The target is small, acid-soluble spore protein H from Bacillales, or possibly one domain of it.

Target sequence: MDTRRAQEIIDSPVMINVTHQGVPIYIKDVDPDRETATIYPMDDTGNEQEVDVNALIENAEQNRPH

The site spans the end of a helix, the following loop and a nearby strand. The binder is an antibody Fv.

Starting sequences: VH: EVQLQESGAELVRPGTSVKMSCKAAGYTFTSYWIGWVKQRPGHGLEWIGDIYPKSGRTNYNEKFKGKATLTADTSSSTAYMQLSSLTSEDSALYYCARIAKQPGGSFDYWGQGTLVTVSA VL: DIVMTQSPASLSASVGETVTITCRASENIISALTWYQQKQGKSPQLLVYNANNLDEGVPSRFSGSGSGTQFSLKINSLQPEDFGSYYCQHNYQLPVTFGTGTKLEIK

Predicted starting complex, target first:
Amino acid sequence: MDTRRAQEIIDSPVMINVTHQGVPIYIKDVDPDRETATIYPMDDTGNEQEVDVNALIENAEQNRPH
Amino acid sequence: EVQLQESGAELVRPGTSVKMSCKAAGYTFTSYWIGWVKQRPGHGLEWIGDIYPKSGRTNYNEKFKGKATLTADTSSSTAYMQLSSLTSEDSALYYCARIAKQPGGSFDYWGQGTLVTVSA
Amino acid sequence: DIVMTQSPASLSASVGETVTITCRASENIISALTWYQQKQGKSPQLLVYNANNLDEGVPSRFSGSGSGTQFSLKINSLQPEDFGSYYCQHNYQLPVTFGTGTKLEIK
Repeated sequence: MDTRRAQEIIDSPVMINVTHQGVPIYIKDVDPDRETATIYPMDDTGNEQEVDVNALIENAEQNRPH
Repeated sequence: EVQLQESGAELVRPGTSVKMSCKAAGYTFTSYWIGWVKQRPGHGLEWIGDIYPKSGRTNYNEKFKGKATLTADTSSSTAYMQLSSLTSEDSALYYCARIAKQPGGSFDYWGQGTLVTVSA
Repeated sequence: DIVMTQSPASLSASVGETVTITCRASENIISALTWYQQKQGKSPQLLVYNANNLDEGVPSRFSGSGSGTQFSLKINSLQPEDFGSYYCQHNYQLPVTFGTGTKLEIK
């Protein structure tokens, strides 16, 4: 995804399912200048890491075509 | 401390409209969705809709489209709900509540409720 | 719409007992489940978010569990202040919906 979509997910009024390398994660923050996101696993919220925002994938069920 | 202060009880007649307020304090009003919830005895809790004050973007429960209109005034940190064409089915306690972030969608702070009584 | 069904609808228990309230979703909501407590005459209050995370200040005798479609709220060693109504809610997609509620009464 891009940084605009990642920020929309952070500000969503519902939970949007996102994966990184197949692992379900939460997006804590986005750096639009670096095109990175701070993420943590849903089952290990203390394990933050910074990843390329382009490596984040929305759940296909919630990523509907326009 | 985060606070949501709702407007006072309303006694109104069928067929009229009512507009209630939800004044926010203790946080950045424009950065959080505000949801509205209806409670009647025997009917539990029903989500009406929500609003994002920064943009004015709204989502409505289909059951309340045409009934409820959500607005926000960022200069006063106040969200509003208007209910139109009132009937006895609209007699209820109405809450505003802030929607948390990460994970989104939980209501982390609630107003005290606005009681609406629709009486002929 | 995702239908949230709570069980039991009402429950009588004594102080010091342990009780479990269940919530079932009609569709897989992964862990997007929230529990609220509503004491008589008061607003709902957040207890548990993301199925098993206690909100700040919630006593450790409360615990949430479950994933997918089956969820539980457990209250160990009931205290007088725990009596009231409990609601689950999913935040998986719009419209968000609440469970049918469980009224917990003193025996």

Numbering is sequential along each chain; binder residues are marked VH or VL, and all others are the target's. All structures and outcomes are computed, not measured.

At the start, VH Lys101 forms a salt bridge with Asp11, and VH Trp33 hydrogen-bonds to Asp11's backbone. VH Trp33 and VH Ile99 rest against Pro13, VL Leu94 against Val14, and VL Ala32 against Met15. Each candidate is compared with the parent, the best design so far.

## VH 101, VL 50 and 91

What comes of swapping VH lysine 101 to arginine, VL asparagine 50 to serine and VL asparagine 91 to aspartate? The candidate scores far below the parent. The original residues supply, respectively, the Asp11 salt bridge, a hydrogen bond to Tyr26 and a backbone bond to Met15. No reliable pose emerges, so the cause is unresolved.

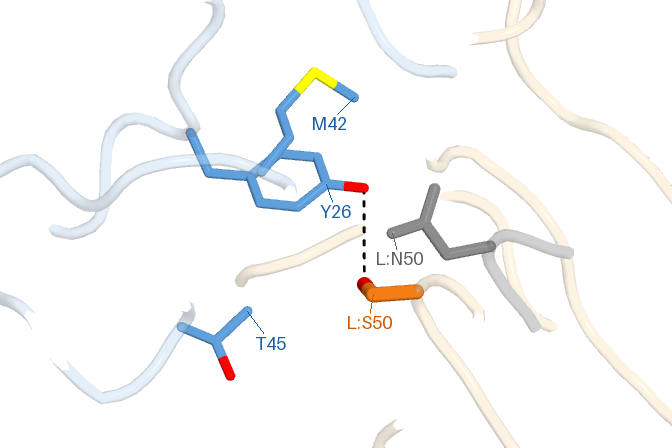
VL asparagine 50 to serine near Tyr26 and Met42, with the old side chain gray, the new orange and target residues blue. Throughout, dashed lines are the polar contacts of just the one model drawn; the text goes by what most predictions agree on, which may be fewer bonds.

## VH 103 and 105, VL 93

What about VH proline 103 to alanine, VH glycine 105 to phenylalanine and VL glutamine 93 to asparagine? The calculation strongly disfavors them. In the parent, VH Pro103 meets Tyr26, VH Gly105 bonds to Pro13's backbone, and VL Gln93 grazes Val14. Phenylalanine might crowd the loop, but the pose is too uncertain to tell.

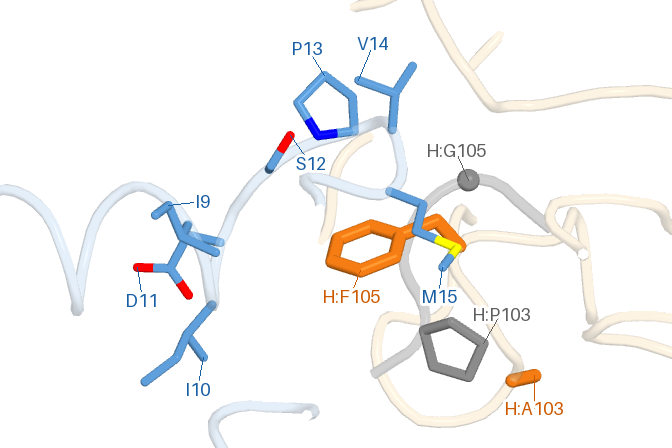
VH glycine 105 to phenylalanine and proline 103 to alanine, overlaid on the parent's pose beside Ile9 through Met15.

## VH 99

Does VH isoleucine 99 to leucine matter? It is predicted to be tolerated, and the parent stays. Both similarly sized hydrocarbons lie against Pro13.

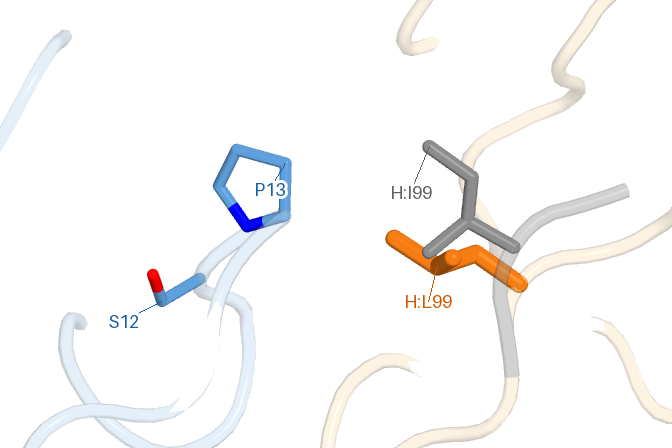
VH isoleucine 99 to leucine beside Ser12 and Pro13.

## VH 101, VL 91 and 92

How do VH lysine 101 to serine, VL asparagine 91 to arginine and VL tyrosine 92 to phenylalanine fare? They are predicted to weaken binding greatly. Serine cannot form lysine's salt bridge with Asp11, although without a dependable pose no single swap can be blamed.

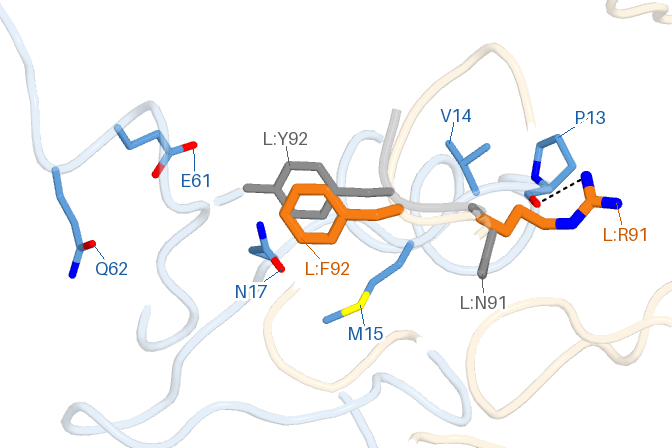
VL tyrosine 92 to phenylalanine and asparagine 91 to arginine near Val14, Met15 and Gln62.

## VL 30

What does VL isoleucine 30 to tyrosine do? It scores level with the parent, which stays. A faint touch on Asn17 gives way to no lasting contact. The pose shifts: VH Asp50 reaches Pro13 and VH Gln102 bonds to the backbones of Ile10 and Ser12, perhaps offsetting VH Gly105's lost bond to Pro13.

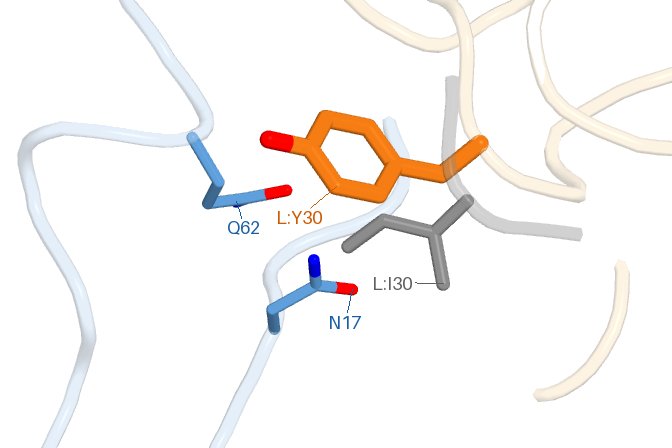
VL isoleucine 30 to tyrosine near Asn17 and Gln62.

## VL 91

And VL asparagine 91 to arginine alone? It is inferior by the score. Arginine keeps the Met15 backbone bond and adds one to Pro13's backbone, while VH Gly105 loses its own there. The long side chain may simply displace a better partner.

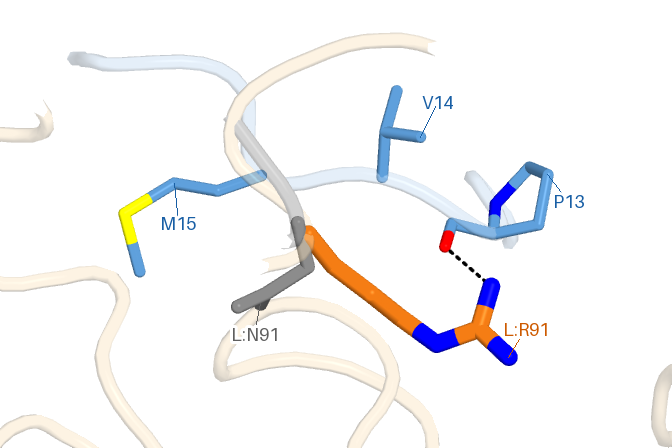
VL asparagine 91 to arginine beside Pro13, Val14 and Met15.

## VH 104

What follows from VH glycine 104 to tyrosine? The swap is predicted to be damaging. Glycine skims Ser12 through Met15, where a large ring may not fit, though the candidate cannot be placed with confidence.

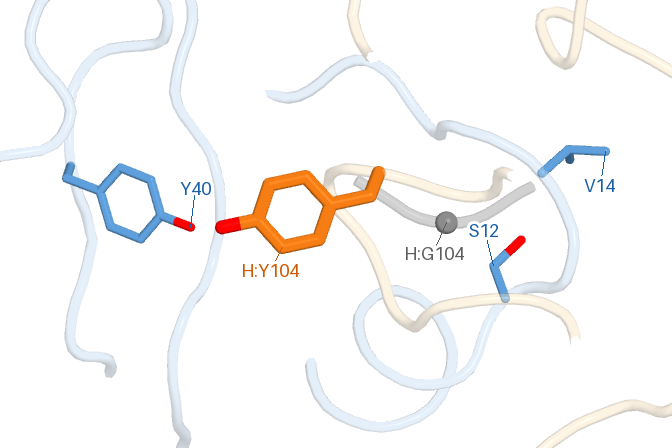
VH glycine 104 to tyrosine, overlaid on the parent's pose near Ser12, Val14 and Tyr40.

## VL 31

Does VL serine 31 to glutamine change anything? The calculation is indifferent, so the parent stays. Despite its longer reach, glutamine only brushes Met15, as serine does.

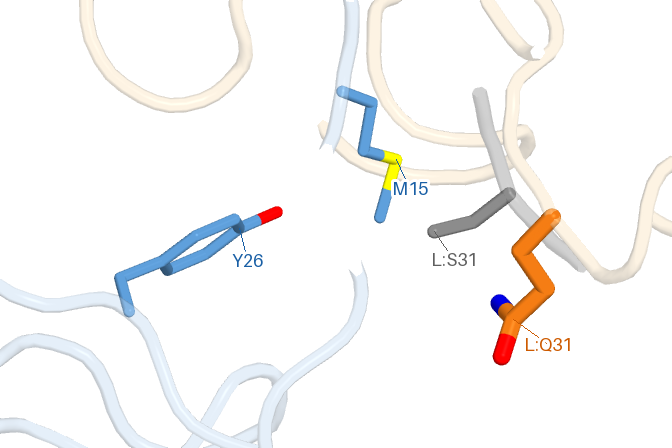
VL serine 31 to glutamine near Met15 and Tyr26.

## VH 52 and 99, VL 92

What about VH tyrosine 52 to tryptophan, VH isoleucine 99 to threonine and VL tyrosine 92 to histidine? This candidate is predicted to strengthen binding and becomes the parent. VH Trp52 settles against Asp11 and VL His92 against Gln62, both formerly marginal contacts, while VH Thr99 loosens on Pro13. The added packing may outweigh that loss, but no swap is isolated here.

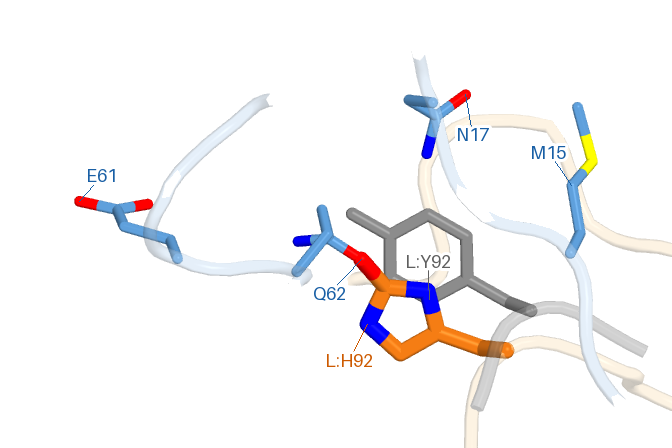
VL tyrosine 92 to histidine near Met15, Glu61 and Gln62.

## VH 57

How does VH arginine 57 to threonine fare? It scores far below the parent. Arginine has no consistent target contact and the candidate has no trustworthy pose, so contacts do not explain the drop.

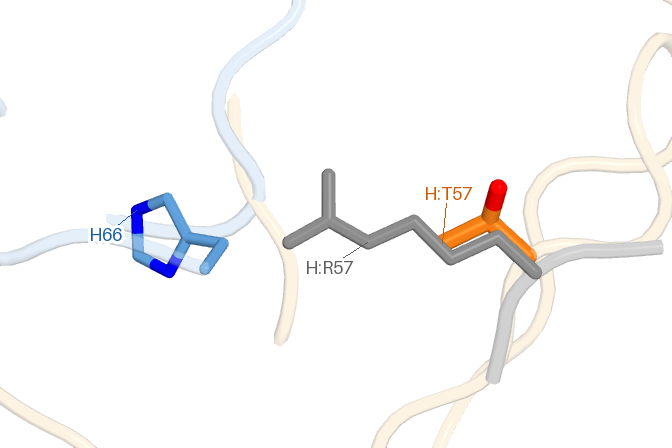
VH arginine 57 to threonine, overlaid on the parent's pose near His66.

## VH 104 and 105, VL 30

What results from VH glycine 104 to serine, VH glycine 105 to proline and VL isoleucine 30 to threonine? They are predicted to be tolerated, but are not kept. The glycines' backbone bonds to Met15 and Pro13 disappear, as does some packing on Gln62 and Met15. The new proline ring lies across Pro13, Val14 and Met15, which may compensate.

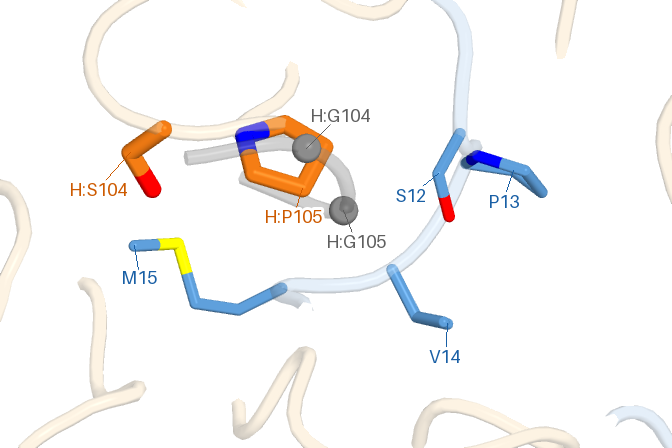
VH glycine 105 to proline and glycine 104 to serine beside Ser12 through Met15.

## VL 50

What does VL asparagine 50 to glutamine do? The calculation disfavors it. Glutamine retains the Met15 contact and Tyr26 hydrogen bond and adds packing on Tyr26. VH gains contacts with Ile10 and Pro13, but VH Gly104 and VH Gly105 lose their backbone bonds, suggesting that the extra length disturbs the neighboring loop.

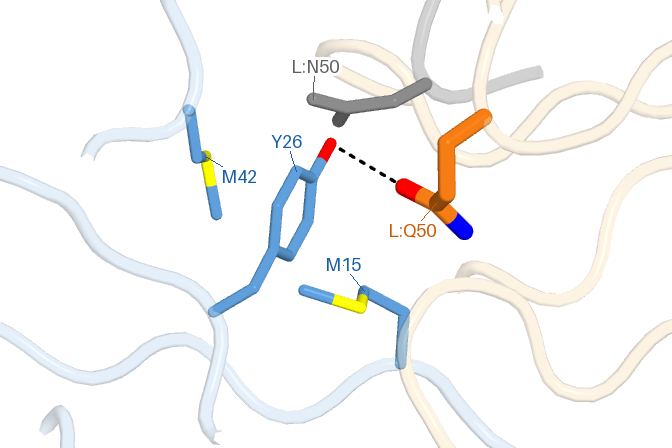
VL asparagine 50 to glutamine among Met15, Tyr26 and Met42.

## VH 99 again

Does reverting VH threonine 99 to isoleucine matter? The score is about unchanged, and threonine stays. Isoleucine restores packing on Pro13, so that contact appears to count for little.

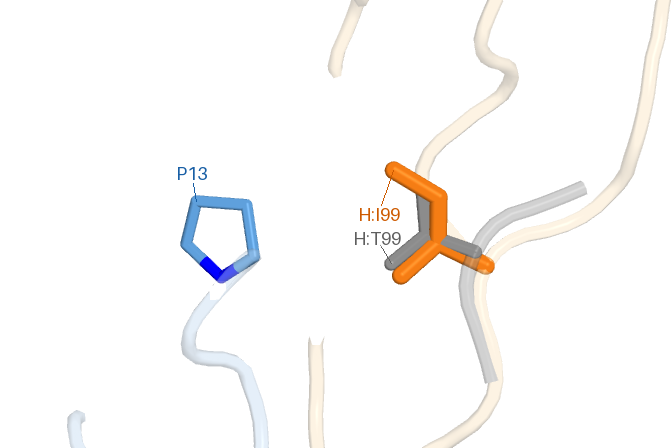
VH threonine 99 to isoleucine beside Pro13.

## VH 104, VL 32 and 91

How about VH glycine 104 to serine, VL alanine 32 to valine and VL asparagine 91 to serine? The candidate is far inferior by the score. Both swapped VL positions keep their Met15 contacts, but Met15 loses its backbone bond with VH 104 and its packing with VL Asn50. Branched valine may contribute by crowding it.

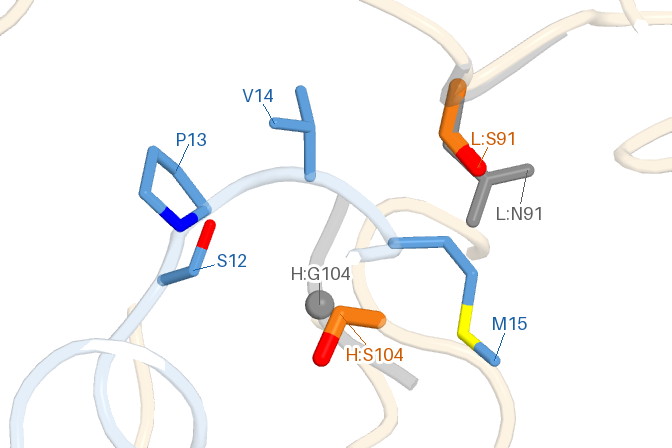
VH glycine 104 to serine and VL asparagine 91 to serine beside Ser12 through Met15.

## VL 32

And VL alanine 32 to leucine? It is predicted to weaken binding sharply. Leucine still meets Met15, which gains VH Gln102 as a neighbor but loses VL Asn50. Alanine probably leaves room that the methionine needs.

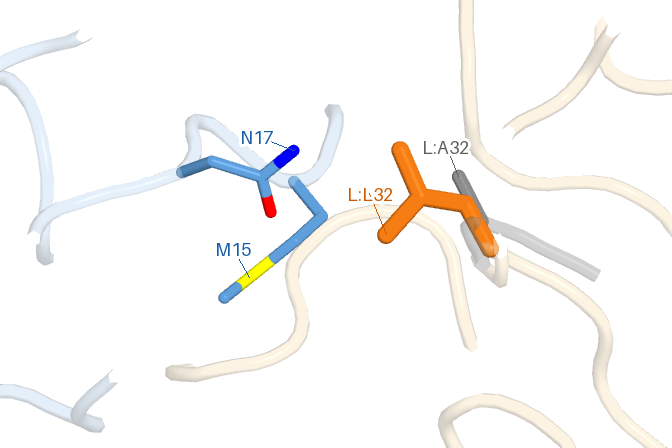
VL alanine 32 to leucine near Met15 and Asn17.

## VH 57, VL 32 and 91

What comes of VH arginine 57 to serine, VL alanine 32 to phenylalanine and VL asparagine 91 to tyrosine? They are predicted to be very damaging. Both rings touch Met15, and phenylalanine also reaches Asn17 and Met42, yet Met15 loses VH Pro103, VH Gly104 and VL Asn50. Crowding is plausible, though VH 57, still without a stable contact, may also matter.

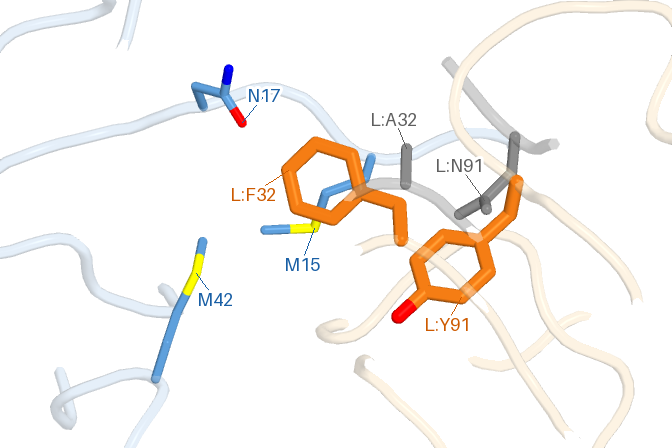
VL alanine 32 to phenylalanine and asparagine 91 to tyrosine near Met15, Asn17 and Met42.

## VL 94

How does VL leucine 94 to tyrosine fare? It scores above the parent and replaces it. Leucine meets Val14, whereas tyrosine covers Pro13 too, its broad ring probably suiting this nonpolar patch. The pose shifts: VH gains contacts with Ile10, Asp11 and Pro13, while VH Pro103 leaves Met15 and VH Gly104 and VH Gly105 give up their backbone bonds.

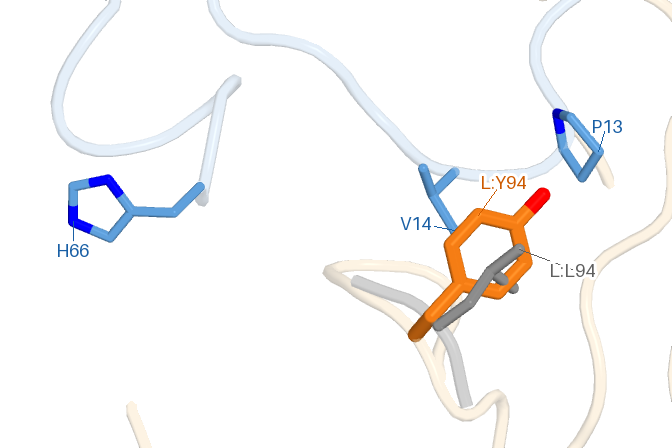
VL leucine 94 to tyrosine near Pro13, Val14 and His66.

## VL 92

What about reverting VL histidine 92 to tyrosine? The calculation favors it, and it is kept. Histidine by now only grazes Val14 and Met15, while tyrosine lies against Met15. VL Ile30 also meets Met15, and VL Ser31 and VL Asn50 hydrogen-bond to Tyr26. In this pose, the larger ring seems to help enclose the methionine.

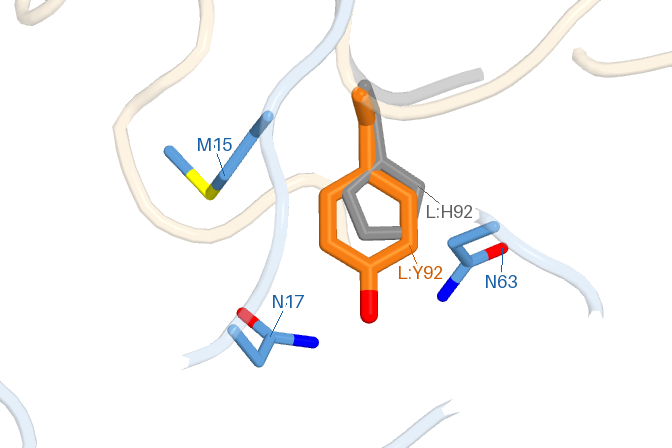
VL histidine 92 to tyrosine near Met15, Asn17 and Asn63.

## The resulting design

This last candidate is the best overall, scoring far above the start with a confidently predicted interface. It differs by VH Trp52, VH Thr99 and VL Tyr94.

Final sequences: VH: EVQLQESGAELVRPGTSVKMSCKAAGYTFTSYWIGWVKQRPGHGLEWIGDIWPKSGRTNYNEKFKGKATLTADTSSSTAYMQLSSLTSEDSALYYCARTAKQPGGSFDYWGQGTLVTVSA VL: DIVMTQSPASLSASVGETVTITCRASENIISALTWYQQKQGKSPQLLVYNANNLDEGVPSRFSGSGSGTQFSLKINSLQPEDFGSYYCQHNYQYPVTFGTGTKLEIK

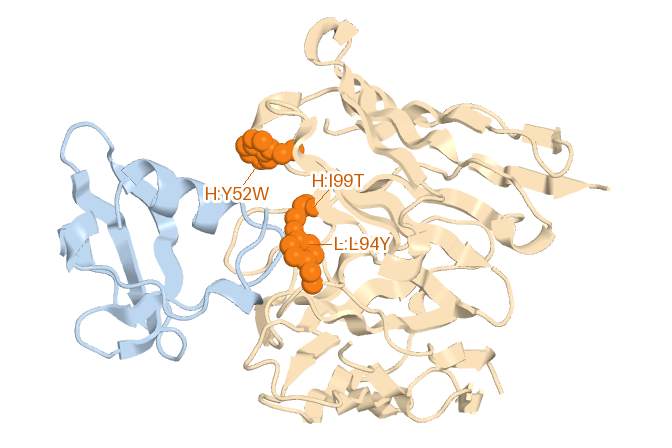
The final complex, with the target pale blue, the binder pale orange and side chains that differ from the start as orange spheres.

## What does this target want?

The predictions favor aromatic cover for the nonpolar loop: VH Trp33 on Pro13, VL Tyr94 across Pro13, Val14 and nearby Pro65, and VL Tyr92 on Met15, beside a small VL Ala32. At Asp11, the favored design has positively charged VH Lys101 and aromatic VH Trp52, though neither is tested alone.

Short polar side chains suit the hydrogen-bonding positions: asparagine is preferred to glutamine at VL 50, facing Tyr26, and to arginine at VL 91, facing the loop backbone. VH Gln102 also bonds to that backbone, while VH 99 accepts isoleucine, leucine or threonine.

The calculation argues against bulk at VL 32 or VH 104, and against replacing VH Arg57 despite its lack of contacts. Extra contacts alone do not ensure stronger predicted binding, and an earlier swap is worth retesting once the pose moves.